Interviewer: The target is the hydrogenase maturation nickel metallochaperone HypA from Actinomycetota: MEALRLDGNAAAGLLSEVFAGEVTTAVGTCDSCGAVEAVGAIHVYMAAGTVLRCPHCEAVVMKVVTDGERIWMDLRGLRTLELAS

The starting nanobody, numbered sequentially along its chain, is: QVQLVESGGGSVQAGGSLRLSCAASGQTSSISLVGWFRQAPGKEREGVAALIWSNGKTYYADSVKGRFTVSLDNAKNTVYLQMNSLKPEDTALYYCAALVPERRPSGYRELFNYWGQGTQVTVSA

Here is the predicted structure of the unmutated complex.
Amino acid sequence: MEALRLDGNAAAGLLSEVFAGEVTTAVGTCDSCGAVEAVGAIHVYMAAGTVLRCPHCEAVVMKVVTDGERIWMDLRGLRTLELAS
Amino acid sequence: QVQLVESGGGSVQAGGSLRLSCAASGQTSSISLVGWFRQAPGKEREGVAALIWSNGKTYYADSVKGRFTVSLDNAKNTVYLQMNSLKPEDTALYYCAALVPERRPSGYRELFNYWGQGTQVTVSA
Repeated sequence: MEALRLDGNAAAGLLSEVFAGEVTTAVGTCDSCGAVEAVGAIHVYMAAGTVLRCPHCEAVVMKVVTDGERIWMDLRGLRTLELAS
Repeated sequence: QVQLVESGGGSVQAGGSLRLSCAASGQTSSISLVGWFRQAPGKEREGVAALIWSNGKTYYADSVKGRFTVSLDNAKNTVYLQMNSLKPEDTALYYCAALVPERRPSGYRELFNYWGQGTQVTVSA
């Protein structure tokens, strides 16, 4: 069980590098429960990689892993992600 | 390029206090997040506390909330972990770690990409 809970604001530096831009104000919709939240409010856990969970139901919405050459992302828990353009 | 050096570990009786220091050097203006982690023998490493470098917002594991305090001295580029009301269960090797955002992520598998060598904390009953 993960003991330390962070949020999208704590992970903002990593997320901005992954998405080549600011995403903490982006709005995500959890596929499991339908909750709509800013990425900055999403719960972030340190595990094998970075795990993002819905702040309402704790379902995994995203996982990010890197080996230094490639970034692997699992997005199946995220129904939509609305980015500013 | 950031280097982290922990200090302040030691042995203490239950109920006692210790303050750990994490001195950061190199391009410290690039640090976005600093965390304290610990690993007891035979257990997985776990996060203890974290602090956002730019604004001082803090995060704590439930097991240490109210007993541990993380803080930053910007003038010294040093992050502290004040540990009060120590319990034998707090015995572990404590690590300081930093998140330094890089334009293209490379070479790391975890959120924190720079790590210190660790400092031992032993709490006797």

Designer: All the structures and binding outcomes here come from computation, not measurement.

Interviewer: What does P105N/L111T do in the nanobody's CDR3?

Designer: Predicted binding is reduced. Both mutations replace nonpolar side chains with polar ones, but neither this design nor the start has a reliable pose, so contacts cannot explain the result. The start remains the template, the best design so far.

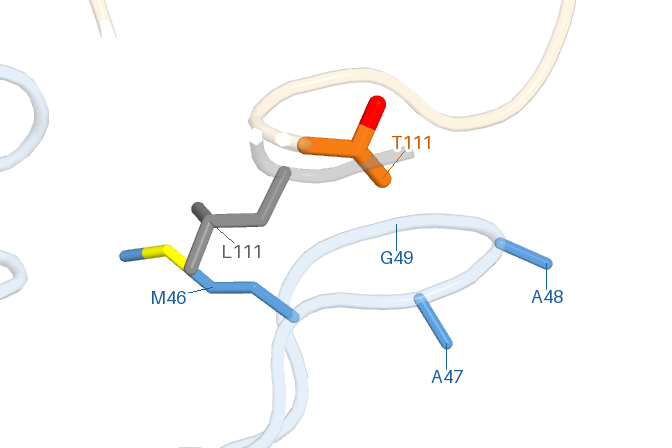
L111T near target Met46 and Gly49, with the old binder overlaid on the new pose (old side chain gray, new orange, target residues blue). Dashes in these pictures mark polar contacts in a single prediction; the discussion ignores those that don't recur across predictions.

Interviewer: What about Y59I/S106D, in CDR2 and CDR3?

Designer: The pair is predicted to be deleterious. It removes an aromatic ring and adds a negative charge, and the nanobody's placement stays uncertain.

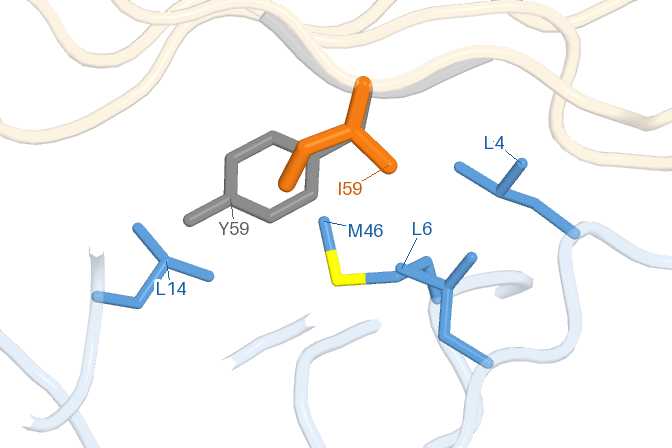
Y59I with target Leu4, Leu6, Leu14 and Met46, the old binder overlaid on the new pose.

Interviewer: And P101F/R109K, both in CDR3?

Designer: Predicted binding is reduced. Phenylalanine frees the backbone and adds bulk, while lysine keeps the positive charge. There is still no dependable pose to interpret.

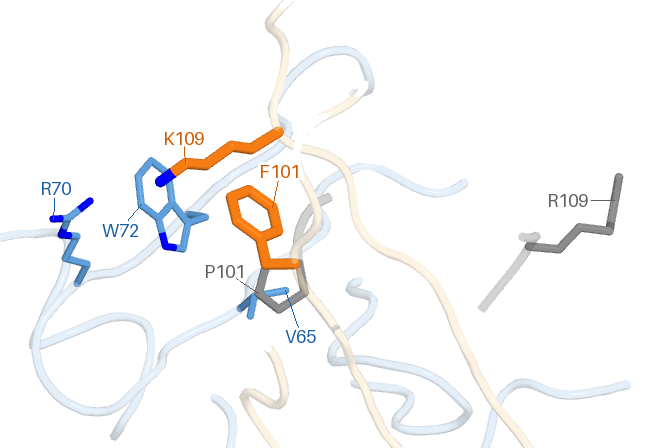
P101F/R109K with target Val65, Arg70 and Trp72, the old binder overlaid on the new pose.

Interviewer: How does Y59R/F112Y fare?

Designer: It is predicted to be deleterious. CDR2 gains a positive charge and CDR3 a hydroxyl, but no clear binding mode emerges, so the template stays.

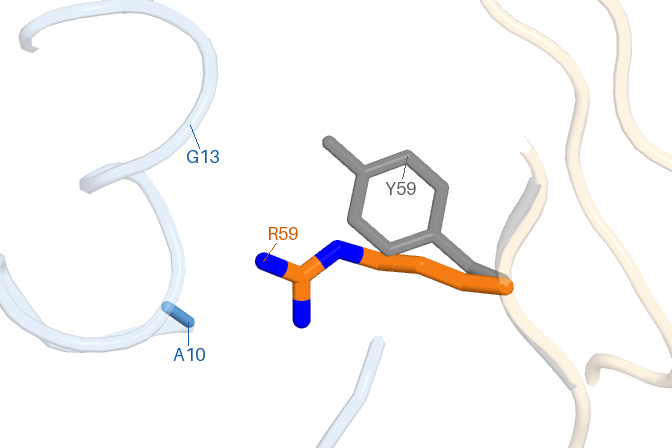
Y59R with target Ala10 and Gly13, the old binder overlaid on the new pose.

Interviewer: What happens with S32H/E102G, in CDR1 and CDR3?

Designer: Predicted binding is improved, and a credible pose appears. The nanobody's His32 hydrogen-bonds to the backbone of Ala10 in a target helix, while its Gly102 grazes target Glu17. Histidine reaches farther than serine, and removing the glutamate may relieve repulsion from Glu17, though their contributions cannot be separated. This becomes the template.

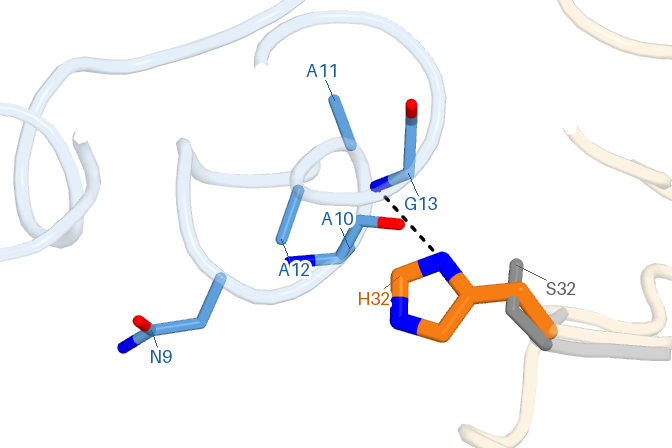
S32H beside target residues Asn9 through Gly13.

Interviewer: What does L99G/Y108G do in CDR3?

Designer: Predicted binding is greatly improved. The nanobody's Leu99 only brushes target Ala10 and Leu14, and its Tyr108 only skims target Thr66, Asp67 and Gly68. After mutation, Gly99 has no lasting contact and Gly108 just reaches Thr66.

The gain appears elsewhere: the nanobody's Glu110 now packs against target Leu14, Gly49 and Thr66. Shedding two bulky side chains plausibly lets the loop settle closer. Both glycines join the template.

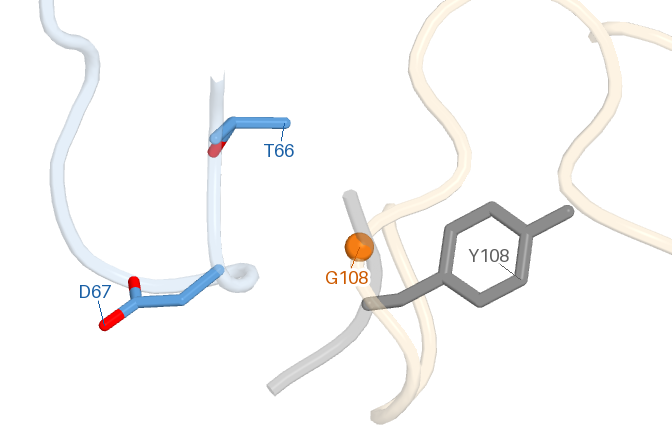
Y108G beside target Thr66 and Asp67.

Interviewer: How about I52V/Y59D in CDR2?

Designer: Predicted binding is sharply reduced. In the template, Ile52 rests on target Asn9 and Ala10, but the shorter valine keeps only Ala10. The nanobody's Tyr59 covers target Leu6, Asp7 and Ala10 and hydrogen-bonds to Asp7. Aspartate instead contacts target Leu4 and Arg5, bonding to the Arg5 backbone, perhaps pushed away by Asp7's like charge.

The nanobody's His32 also shifts, trading a backbone hydrogen bond at target Asn9 for one at Gly13, and its Leu111 loses target Leu14. The new contacts apparently do not compensate.

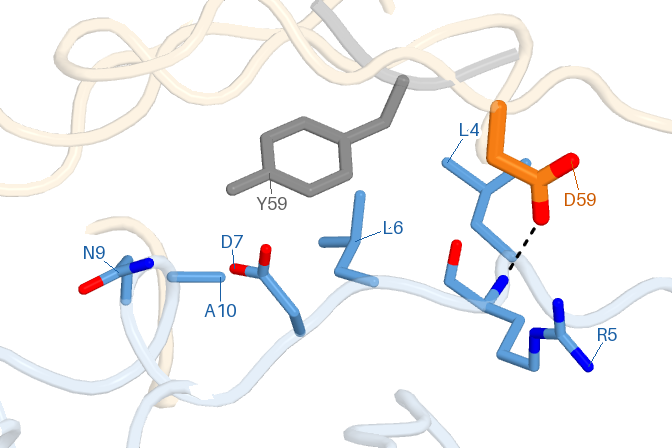
Y59D with target Leu4, Arg5, Leu6, Asp7 and Ala10.

Interviewer: And I52R/F112I, in CDR2 and CDR3?

Designer: That is predicted to be strongly deleterious, with no reliable pose left. A long, charged arginine may fit poorly where the nanobody's Ile52 meets target Asn9 and Ala10. Isoleucine also lacks the ring that its Phe112 lays against target Met46.

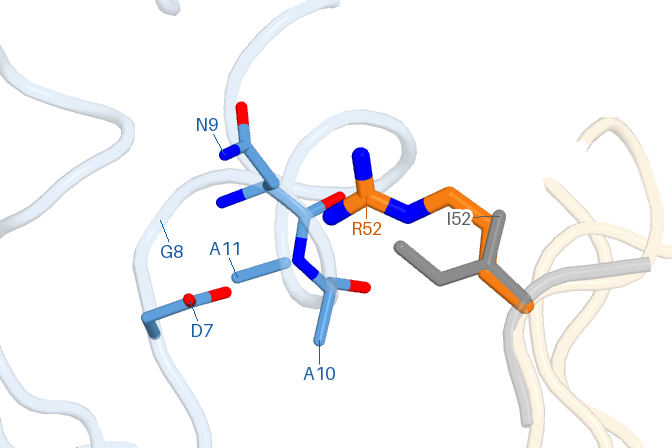
I52R with target Asp7, Asn9 and Ala10, overlaid on the template's pose.

Interviewer: What comes of G102Y/L111W in CDR3?

Designer: Predicted binding is heavily reduced, and the pose becomes uncertain. The template's Leu111 nestles among target Ala11, Leu14, Met46 and Thr50, a largely hydrophobic site that may be too small for tryptophan. Tyrosine could also disturb the backbone hydrogen bond from the nanobody's Gly102 to target Glu17.

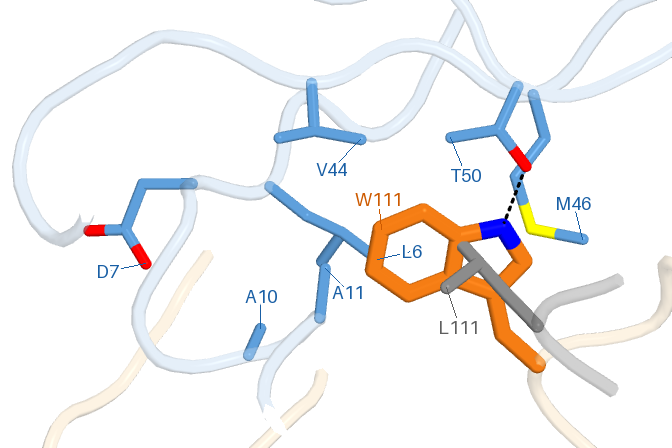
L111W with target Ala11, Val44, Met46 and Thr50.

Interviewer: What about E110S/F112K in the same loop?

Designer: The prediction is strongly deleterious, with no trustworthy pose. The template's Glu110 lies against target Leu14, Gly49, Val65 and Thr66 and hydrogen-bonds to the Thr66 backbone. Serine is probably too short for that, while lysine puts a charge where the nanobody's Phe112 meets nonpolar target Met46.

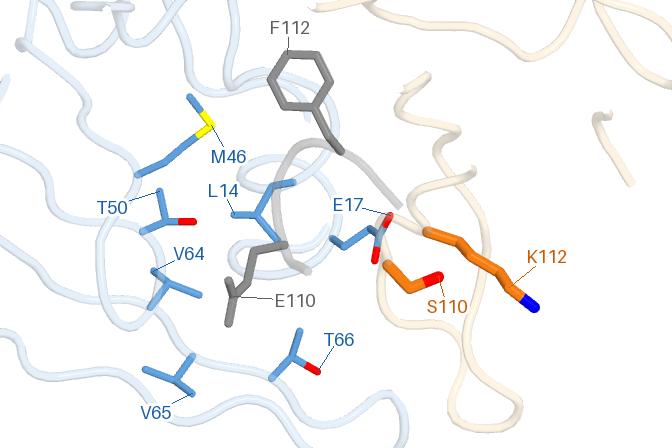
E110S/F112K with target Leu14, Met46, Val65 and Thr66, overlaid on the template's pose.

Interviewer: How does G102S/F112H compare with the template?

Designer: Predicted binding is much reduced, and the placement is again unclear. Histidine keeps a ring but is more polar, which may suit target Met46 less. Serine restricts the nanobody backbone that bonds to target Glu17. Either could be responsible.

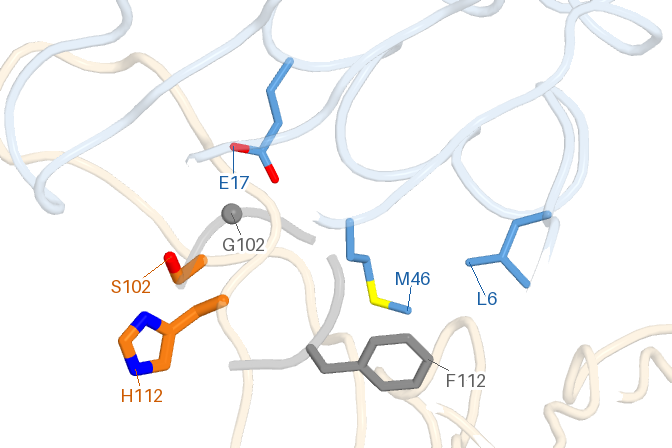
G102S/F112H with target Leu6, Glu17 and Met46, overlaid on the template's pose.

Interviewer: What does A50E/I52R do in CDR2?

Designer: It is predicted to be highly deleterious and yields no firm pose. The template's Ala50 sits at the edge of target Leu4 and Leu6, an unpromising place for a charge. Arginine again replaces the Ile52 that packs on target Asn9 and Ala10, though it is never tested alone.

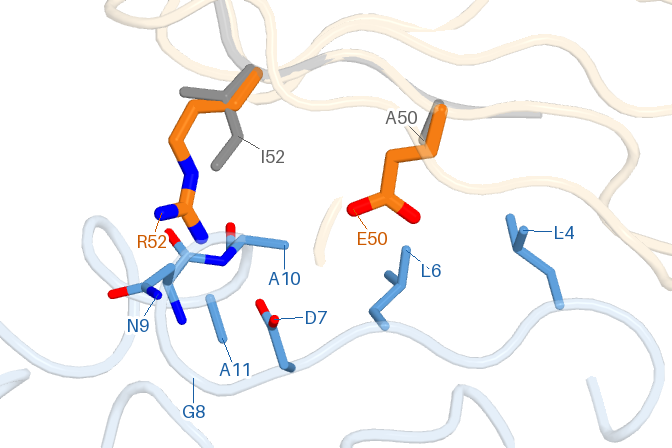
A50E/I52R with target Leu4, Leu6, Asn9 and Ala10, overlaid on the template's pose.

Interviewer: And Y59W/P101Y, in CDR2 and CDR3?

Designer: Predicted binding is greatly reduced. The nanobody's Trp59 still covers target Leu6, Asp7 and Ala10 but lacks tyrosine's hydrogen bond to Asp7. Its Tyr101 keeps proline's contact with target Gly13 and adds Ala12, which its His32 now touches too. However, its Gly102 loses the bond to target Glu17. Extra packing seems a poor exchange for those hydrogen bonds.

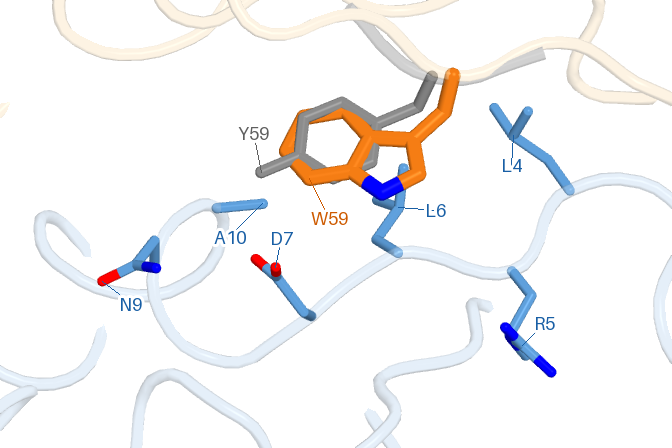
Y59W with target Leu6, Asp7, Asn9 and Ala10.

Interviewer: What happens with G102K/G108R in CDR3?

Designer: The pair is predicted to be strongly deleterious. The nanobody's Lys102 keeps the backbone bond to target Glu17 and adds packing there, while its Arg108 grazes target Gly68 instead of Thr66. Meanwhile its Glu110 loses the packing against target Leu14, Gly49 and Thr66 that came with L99G/Y108G. Restoring bulk may keep the loop from seating.

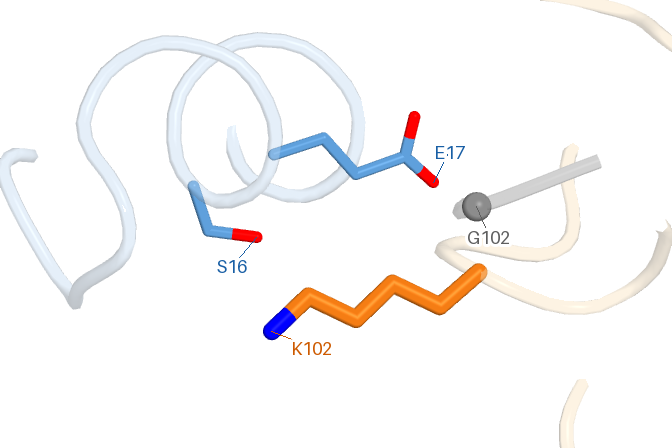
G102K beside target Ser16 and Glu17.

Interviewer: How does L33P/G102P fare, in CDR1 and CDR3?

Designer: Predicted binding is reduced. The nanobody's Leu33 packs against target Ala10, which proline hardly reaches. Its Pro102 has no backbone NH to donate, and the bond to target Glu17 disappears. Its Arg103 picks up a salt bridge with Glu17 and packing on target Leu14, but its Glu110 leaves target Gly49.

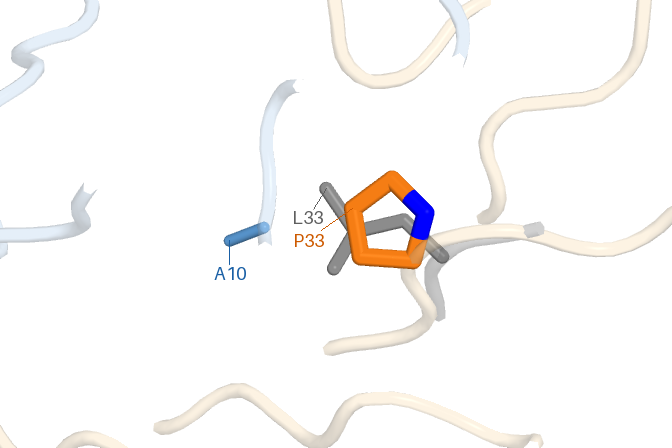
L33P beside target Ala10.

Interviewer: What about G108D/L111Y in CDR3?

Designer: Predicted binding is severely reduced, without a dependable pose. Tyrosine, like tryptophan, may crowd the site between target Ala11, Leu14, Met46 and Thr50. Aspartate adds charge and limits flexibility where the template's Gly108 skims target Thr66.

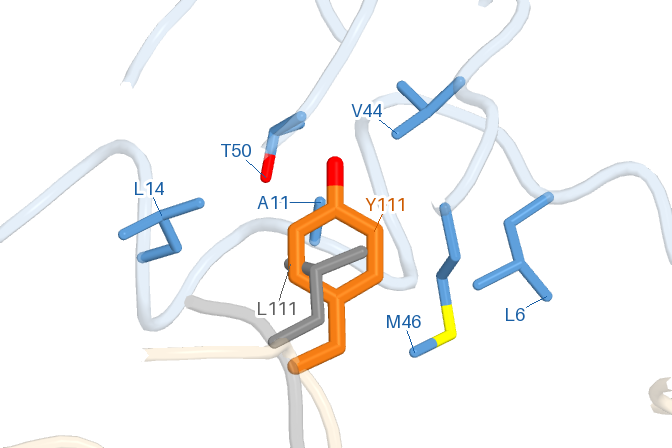
L111Y with target Ala11, Leu14, Met46 and Thr50.

Interviewer: And Y59R/R104Q, in CDR2 and CDR3?

Designer: This is predicted to be very deleterious, and the binding mode is unresolved. Neutral glutamine cannot replace the salt bridge between the nanobody's Arg104 and target Glu17. Arginine at 59 could in principle pair with target Asp7, but it gives up the ring lying on target Leu6 and Ala10.

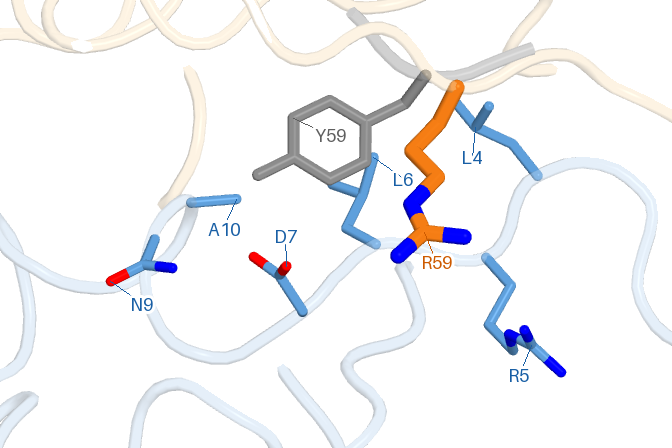
Y59R with target Leu6, Asp7, Asn9 and Ala10.

Interviewer: What does Y59M/E110Y do?

Designer: Predicted binding is markedly reduced, and no convincing pose remains. Methionine lacks the hydroxyl that the nanobody's Tyr59 offers target Asp7. In CDR3, a rigid ring may not fit where Glu110 reaches the target's Thr66 backbone.

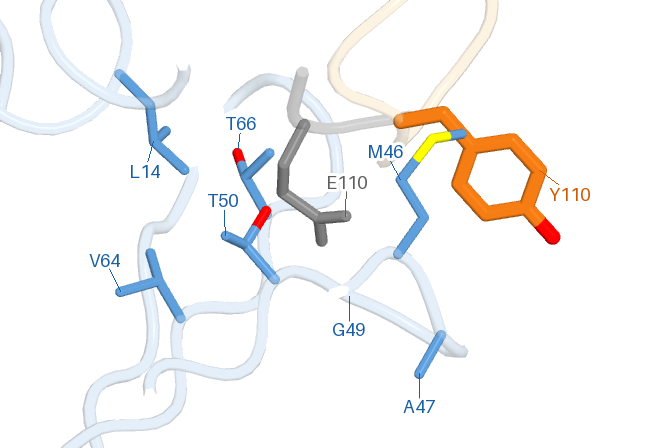
E110Y with target Leu14, Gly49, Val64 and Thr66.

Interviewer: How about Y59I/G102R?

Designer: It is predicted to be strongly deleterious, with the pose in doubt. Isoleucine offers neither a ring nor a hydrogen bond to target Asp7. Arginine might complement target Glu17, but it removes the nanobody's flexible glycine there.

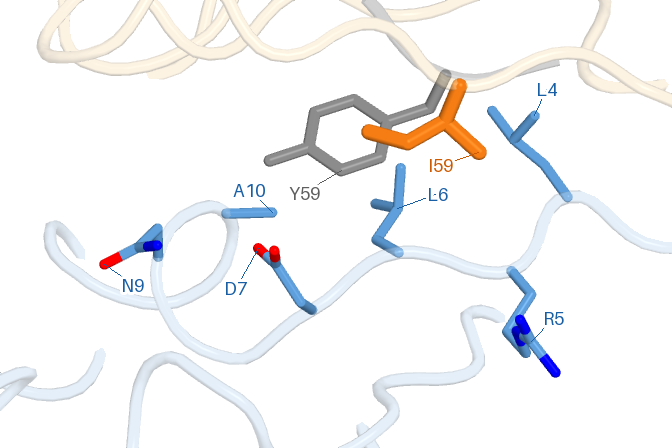
Y59I with target Leu6, Asp7, Asn9 and Ala10.

Interviewer: Which design is best overall?

Designer: The template carrying S32H/L99G/E102G/Y108G. Its predicted binding is greatly improved over the start, though the modelled interface is only moderately confident.

Its sequence is: QVQLVESGGGSVQAGGSLRLSCAASGQTSSIHLVGWFRQAPGKEREGVAALIWSNGKTYYADSVKGRFTVSLDNAKNTVYLQMNSLKPEDTALYYCAAGVPGRRPSGGRELFNYWGQGTQVTVSA

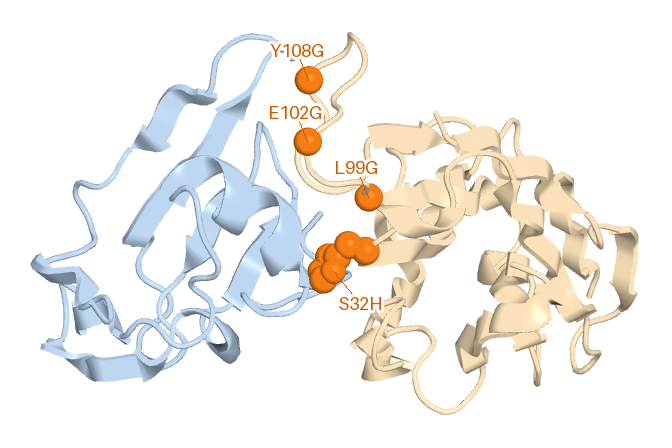
The whole final complex, target pale blue and binder pale orange, with side chains that differ from the start as orange spheres.

Interviewer: So what does this target want from a binder?

Designer: The predictions favor close packing on the target's helix from Ala10 to Glu17 and its neighboring strands. In the nanobody's CDR3, that means a medium-sized hydrophobic Leu111 among target Ala11, Leu14, Met46 and Thr50, a nonpolar Phe112 ring on Met46, and Glu110 reaching the Thr66 backbone. Glycines at 99, 102 and 108 appear to give the loop room.

Around target Asn9 and Ala10, they favor the nanobody's His32 for backbone hydrogen bonds and its Leu33 and Ile52 for packing. Target Asp7 takes a hydrogen bond from the nanobody's Tyr59 and a salt bridge from its Lys57, while target Glu17 pairs with its Arg104 and Gly102 backbone. The framework's Phe37, Arg45 and Ala61 cover the target's N-terminus.

Because mutations come in pairs, individual preferences are inferences. Still, the predictions argue against large rings at nanobody positions 110 and 111, charges at 50, 52 and 112, replacing Tyr59, and putting side chains back at 102 and 108.